Engineer: The target is a DUF7674 domain-containing protein from Rhodobacterales: MTVLKLYASFRASFAELADATDELHGEAIRAEADPLVYLWFEDLASVLNARMGISDFEAQISRVLTFIDGHWGAGSAEVRACIDTSFVENLFWQVPPHRAEPTWRIMPPRLQNLYIDFHGKPPNLP

The starting antibody Fv is: VH: QVQLVQSGAEVKKPGASVKVSCKAFGYTFTGHLIHWVRQAPGQGLEWVGWINPLDGDTNYAQKFQGRVTMTRDTSISTAYMELSRLRSDDTAVYYCARGQPGKYYMDIWGQGTMVTVSS VL: DIQMTQSPSSVSASVGDRVTIACRASESVIVKLNWYQQRPGKAPQLLIYAIKVLESGVPSRFSGSGSGTDFTLTINSLQPEDFATYYCQQSRKTPLTFGGGTKLEIK

Co-folded model of the target and the binder:
């Protein structure tokens, strides 16, 4: 599975989040494999960061994290690299501790490990 | 206009410390990382570390761990880098630069601060 | 640490020439490869991020290409202001690391 297929699959499953990410990203992704897909997943993480700790979005965030973890397990090296360095690495940027904690608690252990491998520690938590 | 303005040149003796300032203009200071990068005369660029100005969290290159301290004062939109136990091979221009997490390229650079360490 | 190797270390060229500069990473940096220009006596300036995305205000004669570990900066139709030192930089892993630089000199 390529990052373009991950992107297409994500959009099919999470149309509203994809629209919100498109708005932040500023331009539609071309159909070709290219670095803009990686940048799009960085912006997806930013959309999730803004929604953390808000009750209306807790189930949505849980479903996204489960989706991403599943694609890591079944994914190619390319997909794993995107999840690791574009999505997980950017999670929790400037999220207050009380808003970060509910998302961190339900985050799949594999994704938690990716985060800690880059940042050296969990996000700031209460 | 977005701009980073650094403090003036410093001349130090080995064993001393130096503290360089970097004042941000034209953007939300706490919204971007501040990187520090140095360049010895006639040499390439070397990353020293970053600070997250929102919470003060830092990441230092291991080469500088234990000698470098990065801080900030959000009330005046200013970042600082302090390097202690200076050696002659710390002689360099020290740059601050603005960046973002997840992307980590450095889109706006300060003018640089020459630090000369001589016996 | 990810080592970044640039080649050549210097190149002489004339106004109007096409120049290519190579950058190699010791392990894959995926798309986290950036290019900076440093004119003599000045701070570096971002040219390109994510392999090939031009920073705002950068002329279209600059282009980036490559993938994984092997990257190229191309400058078409050199202008007098392009005589500078160019650095690649990886942003996949800390410590962030730069290539050794390529000095572009007037012939």
């Amino acid at each position: 599975m390529t990052v373009l297929k991950l992107y297409a699959s994500f959009r099919a499953s999470f149309a509203e989040l994809a629209d919100a990410t498109d708005e932040l990203h500023g331009e539609a992704i071309r159909a070709e494999a290219d670095p803009l897909v990686y940048l799009w997943f960085e912006d997806l993480a930013s959309v999730l960061n803004a929604r953390m700790g808000i009750s209306d979005f807790e189930a949505q965030i849980s479903r996204v994290l489960t989706f991403i973890d599943g694609h890591w397990g079944a994914g190619s090296a390319e997909v794993r690299a995107c999840i690791d360095t574009s999505f997980v690495e950017n999670l929790f940027w400037q999220v207050p501790p009380h808003r970060a904690e509910p998302t961190w608690r339900i985050m799949p252990p594999r994704l938690q490990n990716l985060y800690i491998d880059f940042h050296g520690k969990p996000p700031n938590l209460p | 206009q977005v701009q980073l303005v650094q403090s003036g040149a410093e001349v130090k003796k080995p064993g001393a410390s130096v503290k360089v300032s970097c004042k941000a203009f034209g953007y939300t200071f706490t919204g971007h990382l501040i990187h520090w990068v140095r360049q010895a005369p006639g040499q390439g660029l070397e990353w020293v570390g970053w600070i997250n100005p929102l919470d003060g969290d830092t990441n230092y290159a291991q080469k500088f761990q234990g000698r470098v301290t990065m801080t900030r004062d959000t009330s005046i939109s200013t970042a600082y880098m302090e390097l202690s136990r200076l050696r002659s091979d710390d002689t360099a221009v020290y740059y601050c630069a603005r960046g973002q997490p997840g992307k980590y390229y450095m889109d706006i650079w300060g003018q640089g601060t020459m630090v000369t360490v001589s016996s | 640490d990810i080592q970044m190797t640039q080649s050549p270390s210097s190149v002489s060229a004339s106004v109007g020439d096409r120049v290519t500069i190579a950058c190699r990473a010791s392990e894959s940096v995926i798309v986290k490869l950036n290019w900076y220009q440093q004119r003599p006596g000045k701070a570096p300036q971002l040219l390109i991020y994510a392999i090939k995305v031009l920073e705002s205000g950068v002329p279209s004669r600059f282009s980036g290409s490559g993938s994984g570990t092997d990257f190229t900066l191309t400058i078409n139709s050199l202008q007098p202001e392009d005589f500078a030192t160019y650095y690649c930089q990886q942003s996949r892993k800390t410590p962030l690391t730069f290539g050794g630089g390529t000095k572009l000199e007037i012939k």

Analyst: All structures and all gains or losses in binding here are computed predictions, unconfirmed by measurement.

Engineer: With residues numbered sequentially along each chain, what does light-chain I30L in CDR-L1 do?

Analyst: It is predicted to bind worse, so the start remains the incumbent. Light-chain I30 rests against target Y38 and A81, both in helices, while the leucine variant has no reliable bound model. Leucine is similarly large and hydrophobic but branches farther from the backbone, which suggests that shape matters here.

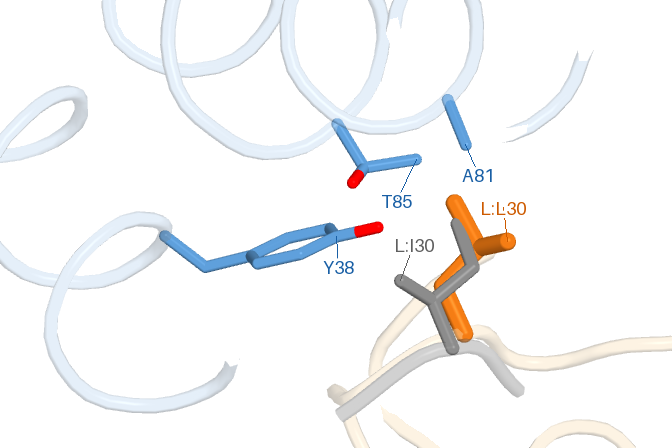
Light-chain I30L is shown with the old side chain in gray, the new one in orange, and target Y38, A81 and T85 in blue. Here and below, any dashes link polar atoms that lie close in one sampled model; the discussion ignores those that don't recur across predictions.

Engineer: How does light-chain K52I in CDR-L2 fare?

Analyst: The calculation favors it, and it becomes the incumbent. Lysine and isoleucine each lie against target P35, so the partner is unchanged. A proline ring offers a nonpolar surface, which probably suits a compact hydrocarbon better than a flexible, charged side chain.

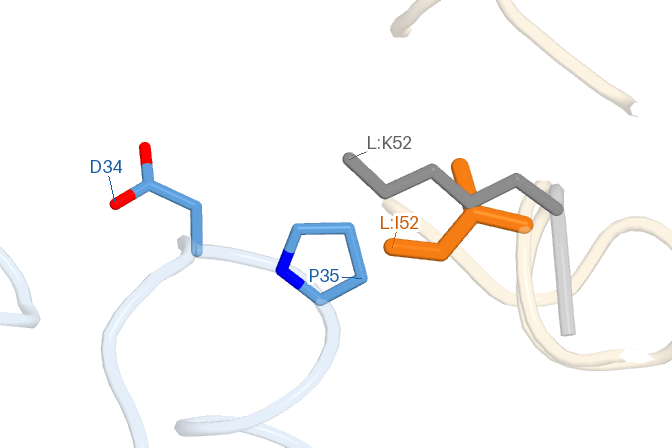
Light-chain K52I is shown beside target D34 and P35.

Engineer: What about light-chain I30L on this new background?

Analyst: It is far inferior by the score and is dropped. Isoleucine's fit against target Y38 and A81 again gives way to a complex that cannot be modelled with confidence. The CDR-L2 swap apparently does nothing to make leucine acceptable.

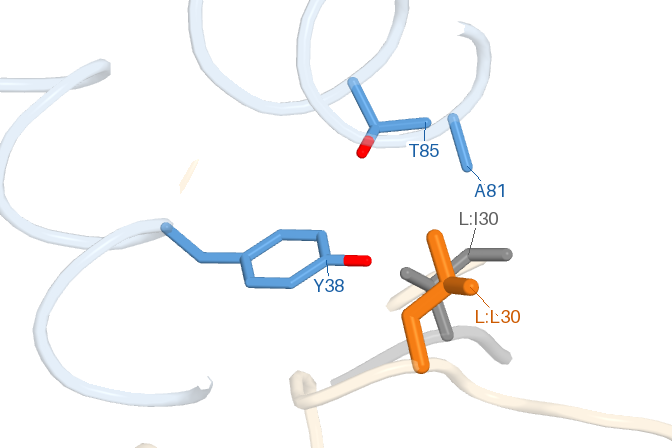
Light-chain I30L appears with target Y38, A81 and T85.

Engineer: What comes of light-chain K32Y in CDR-L1?

Analyst: It is predicted to be tolerated, with no clear gain, so lysine stays. That lysine forms salt bridges with target E42 and E89, leans on T85 and hydrogen-bonds to its backbone. Tyrosine instead lies against target E42 and hydrogen-bonds to E42 and S86. The new polar contacts may roughly repay the lost charge pairing.

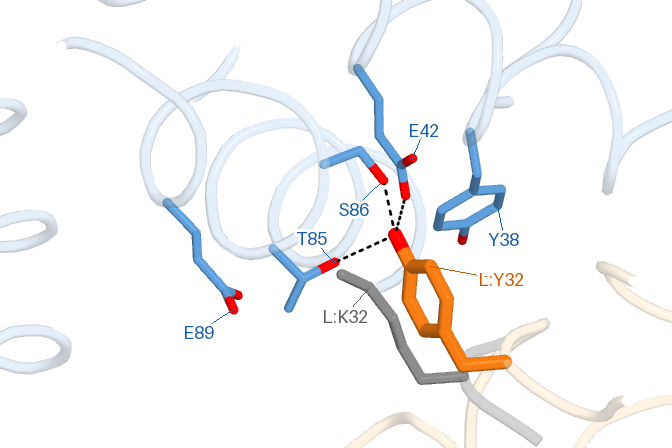
Light-chain K32Y is drawn among target Y38, E42, T85, S86 and E89.

Engineer: And the neighboring swap, light-chain V31I?

Analyst: Predicted binding is about the same, and the incumbent stands. Valine meets target P35 and Y38, and the longer isoleucine also reaches L39. There seems to be room for another methyl group on this hydrophobic helix face, but an added contact need not bring a benefit.

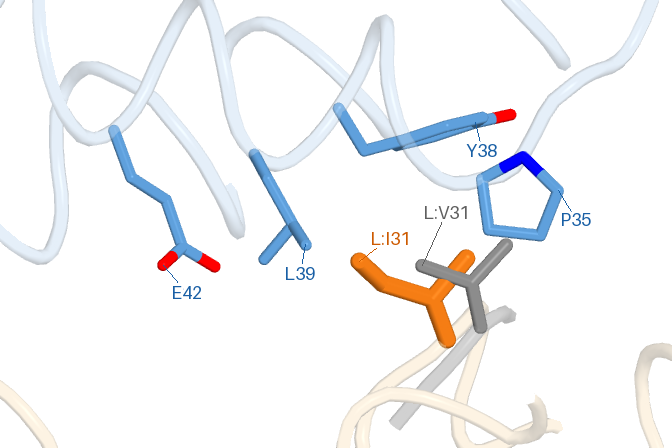
Light-chain V31I is shown near target P35, Y38, L39 and E42.

Engineer: How does heavy-chain L54Y/Y104A, in CDR-H2 and CDR-H3, compare?

Analyst: The pair is about level by the score and is not kept. Tyrosine at heavy-chain 54 sits against target Q94 as leucine does. Alanine at 104 gives up the ring's contacts with target E89 and F118, and light-chain R92 loses touch with target T85. Either those contacts matter little or the new tyrosine offsets their loss; this round cannot tell which.

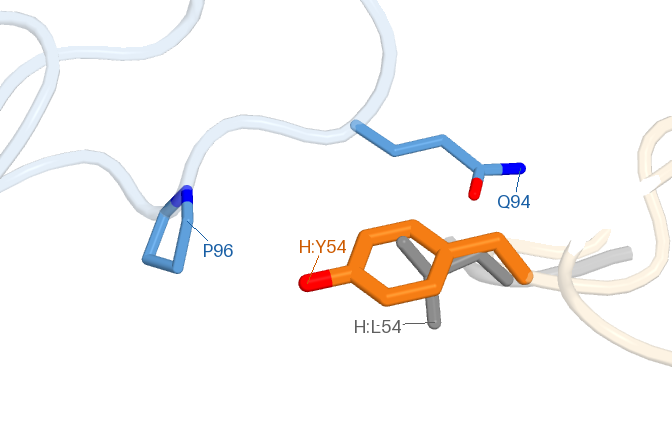
Heavy-chain L54Y appears beside target Q94 and P96.

Engineer: What happens with light-chain I30Q/V31L in CDR-L1?

Analyst: The calculation strongly disfavors it, so neither swap is retained. The original residues together cover target P35, Y38 and A81, and the variant has no dependable placement on the target. A polar glutamine plausibly suits this patch poorly, though the reshaped side chain at 31 could also contribute.

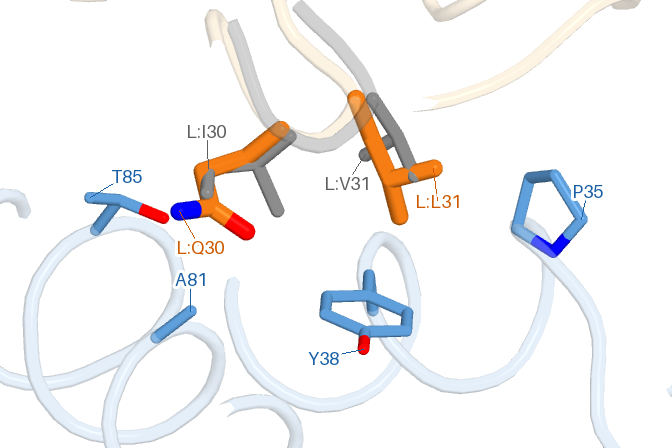
Light-chain I30Q/V31L is drawn with target P35, Y38, A81 and T85.

Engineer: What is the effect of heavy-chain T30V in CDR-H1?

Analyst: The calculation is essentially indifferent, and threonine stays. This residue hydrogen-bonds to target Q94 through its backbone, which valine also does, so the hydroxyl appears dispensable. Elsewhere, the contact of light-chain R92 with target T85 disappears without an evident cost.

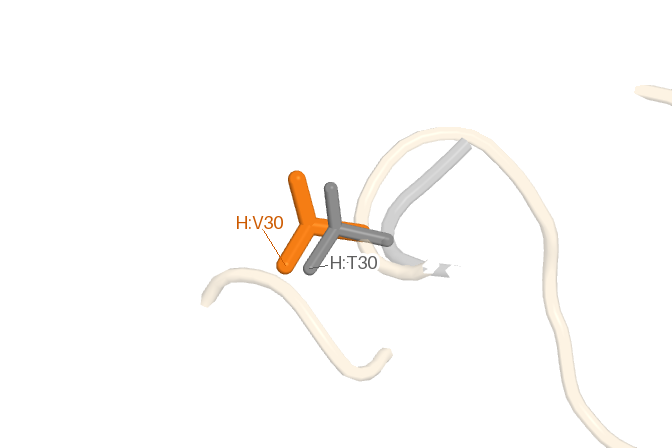
Heavy-chain T30V is shown with no target residue close enough to be drawn.

Engineer: This round combines heavy-chain N52S in CDR-H2 with light-chain I30N. What is the result?

Analyst: It is predicted to bind far worse and is set aside. In the incumbent, heavy-chain N52 lies against target W93, and light-chain I30 against Y38 and A81. The variant's bound arrangement is too uncertain to describe. The other replacements of light-chain I30 make that swap a suspect, but the serine's share is unknown.

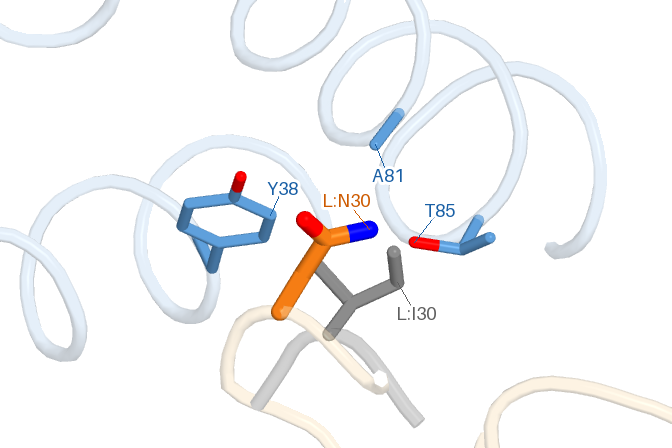
Light-chain I30N appears near target Y38, A81 and T85.

Engineer: How about light-chain L96Y in CDR-L3?

Analyst: This swap is predicted to be advantageous and joins light-chain K52I in the incumbent. Leucine makes no consistent contact with the target, whereas tyrosine just grazes F118. The larger ring may fill space or support nearby binder loops, but so faint a contact does not fully explain the gain.

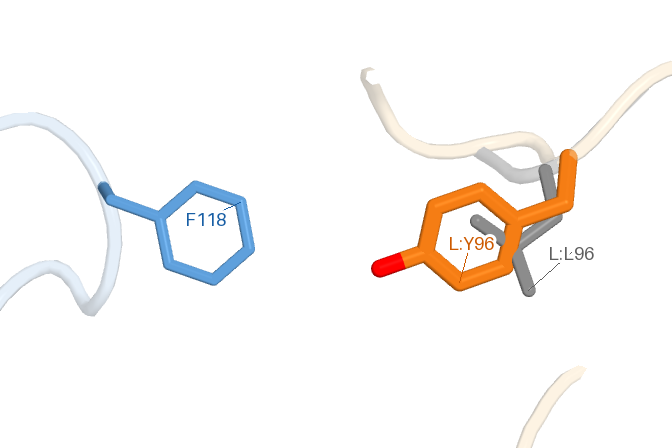
Light-chain L96Y is shown with target F118.

Engineer: With that tyrosine in place, what does heavy-chain T30V do?

Analyst: Once more it is predicted to be tolerated without a gain, and it is not adopted. The backbone hydrogen bond to target Q94 survives, consistent with a minor role for the side chain. Heavy-chain K103 stops resting against target E42, with little apparent consequence.

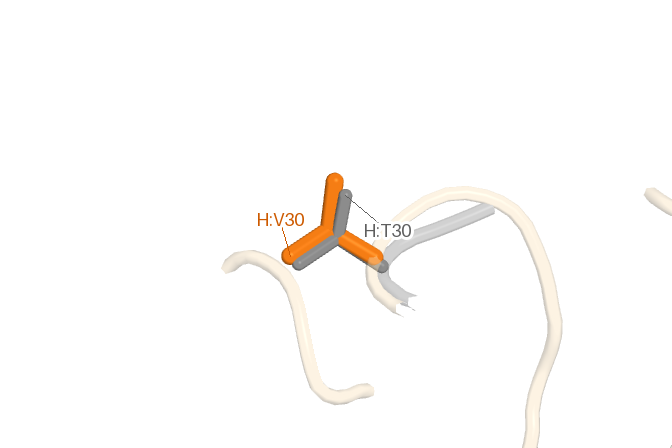
Heavy-chain T30V is drawn without target residues, as none lies close enough.

Engineer: Where does light-chain A50D in CDR-L2 land?

Analyst: It is predicted to be severely damaging, so alanine stays. Its methyl group nestles against target L39, while aspartate yields no trustworthy model of the complex. A likely reason is that a carboxylate is costly to bury against leucine and may also be repelled by nearby target E42.

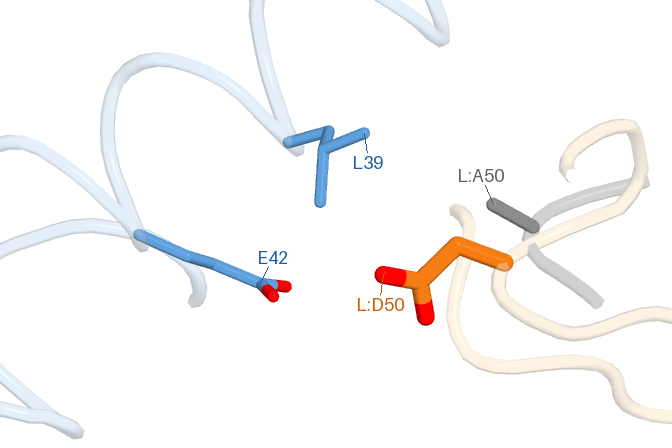
Light-chain A50D appears beside target L39 and E42.

Engineer: What about light-chain Y49L/Y96N, in the framework and CDR-L3?

Analyst: The pair is inferior by the score, and both tyrosines are retained. Leucine at 49 still meets target L39, as tyrosine does, while asparagine at 96 loses the faint touch on F118. Giving up the previously favored tyrosine at 96 could account for this, but the framework swap is not assessed alone.

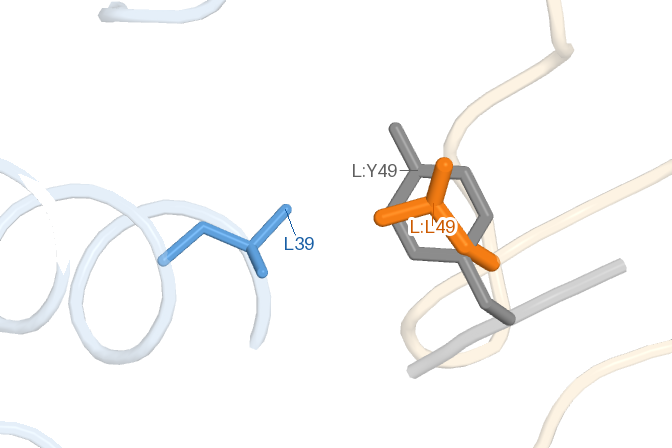
Light-chain Y49L is shown next to target L39.

Engineer: How does light-chain R92E in CDR-L3 turn out?

Analyst: It is heavily disfavored by the calculation, and arginine remains. In the current incumbent, that arginine forms salt bridges with target D84 and E89 and lies along T85. Glutamate only brushes T85, and its negative charge is probably repelled by those acids. The disturbance extends to CDR-L1, where light-chain I30 loses target A81 and light-chain K32 no longer rests on target T85.

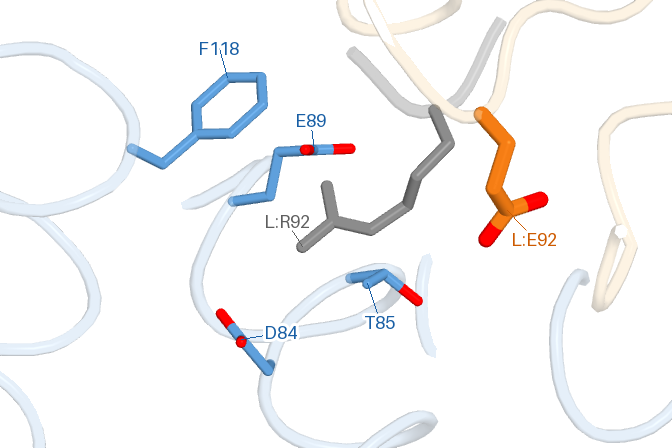
Light-chain R92E is drawn among target D84, T85, E89 and F118.

Engineer: What follows from heavy-chain L54F together with light-chain A50F?

Analyst: The combination is predicted to bind worse and is discarded. Heavy-chain 54 keeps its contact with target Q94, while light-chain 50 extends from target L39 to Y38 and E42 as well. A ring may crowd a site suited to alanine, although the contacts do not establish this and either swap could be responsible.

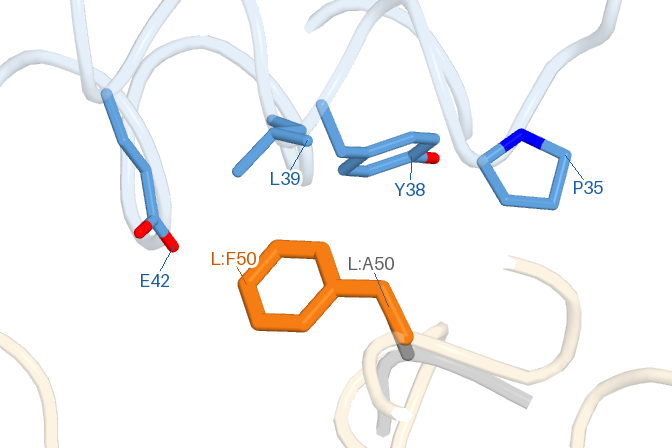
Light-chain A50F appears with target P35, Y38, L39 and E42.

Engineer: And heavy-chain G31R/P101S, in CDR-H1 and CDR-H3?

Analyst: It is superior by the score, and both swaps enter the incumbent. Arginine at 31 only skims target W93 and Q94, as glycine does, and serine at 101 touches W93 more lightly than proline. These contacts do not explain the gain. Replacing glycine and proline alters backbone freedom, so loop shape may be involved, but neither swap can be credited alone.

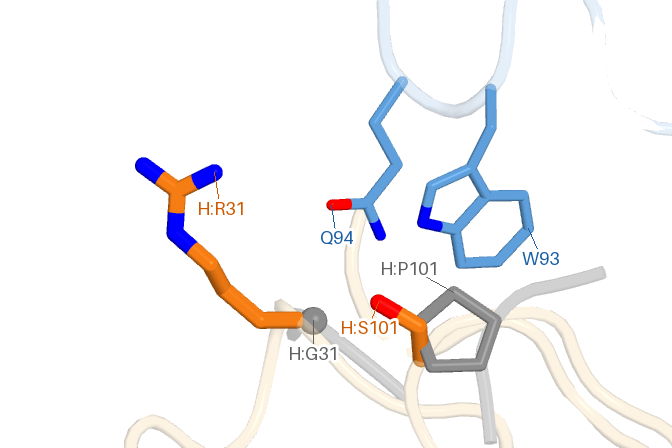
Heavy-chain G31R/P101S is shown near target W93 and Q94.

Engineer: What does light-chain I52F in CDR-L2 give?

Analyst: It is predicted to bind far worse, so isoleucine stays. In the incumbent, isoleucine fits against target P35 and L36, while phenylalanine keeps only P35. Since lysine is also inferior here, the site seems to call for a compact, branched shape as well as nonpolar character.

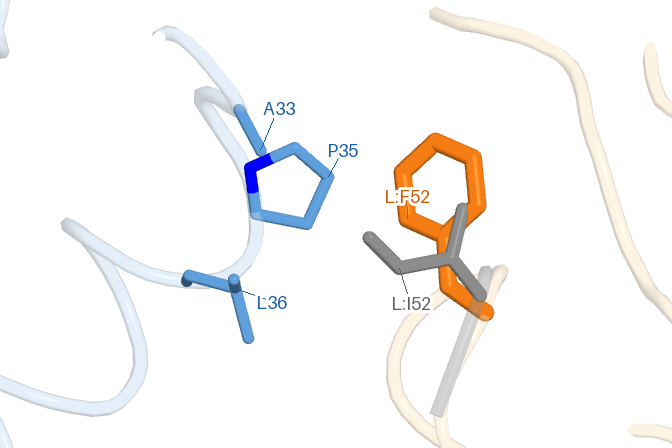
Light-chain I52F is drawn beside target A33, P35 and L36.

Engineer: Which design is best overall?

Analyst: The one carrying light-chain K52I/L96Y and heavy-chain G31R/P101S. It is far superior to the start by the score, and its interface is modelled with confidence.

Its sequence is: VH: QVQLVQSGAEVKKPGASVKVSCKAFGYTFTRHLIHWVRQAPGQGLEWVGWINPLDGDTNYAQKFQGRVTMTRDTSISTAYMELSRLRSDDTAVYYCARGQSGKYYMDIWGQGTMVTVSS VL: DIQMTQSPSSVSASVGDRVTIACRASESVIVKLNWYQQRPGKAPQLLIYAIIVLESGVPSRFSGSGSGTDFTLTINSLQPEDFATYYCQQSRKTPYTFGGGTKLEIK

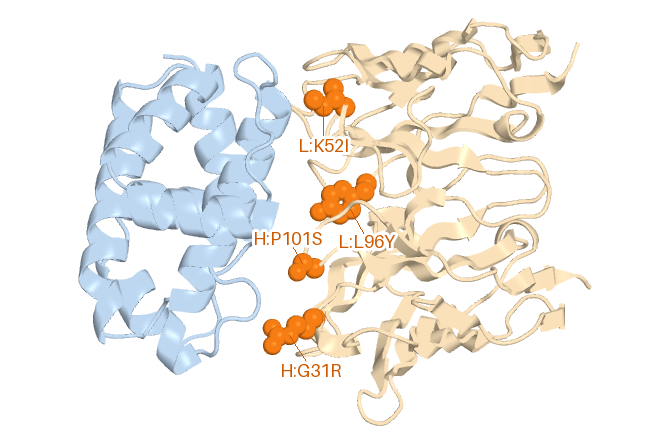
The whole final complex shows the target in pale blue and the binder in pale orange, with side chains that differ from the start as orange spheres.

Engineer: What does this target want from a binder?

Analyst: The predictions favor closely fitting nonpolar side chains on the helical patch of target P35, L36, Y38, L39 and A81. In the light chain, that means isoleucine at 30 and 52, valine or isoleucine at 31, and a small alanine at 50 beside Y49. For the acidic region of target E42, D84 and E89, they favor positive charge or hydrogen-bond donors. Light-chain 32 accepts lysine or tyrosine, and heavy-chain K103 pairs with target E42. Arginine is much preferred to glutamate at light-chain 92, although its contacts vary between models.

The heavy chain also covers the target's loops, with L33 and N52 on target W93, L54 and the T30 backbone on target Q94, and D57 paired with target K121. Heavy-chain Y104 meets target F118, though no round shows it to be essential. Light-chain Y96 and the heavy-chain pair of R31 and S101 are favored despite only glancing contact.

The predictions argue against acids at light-chain 50 and 92, phenylalanine at light-chain 52, and replacing light-chain I30, even with leucine. Matching shape and charge appears to count for more than adding contacts.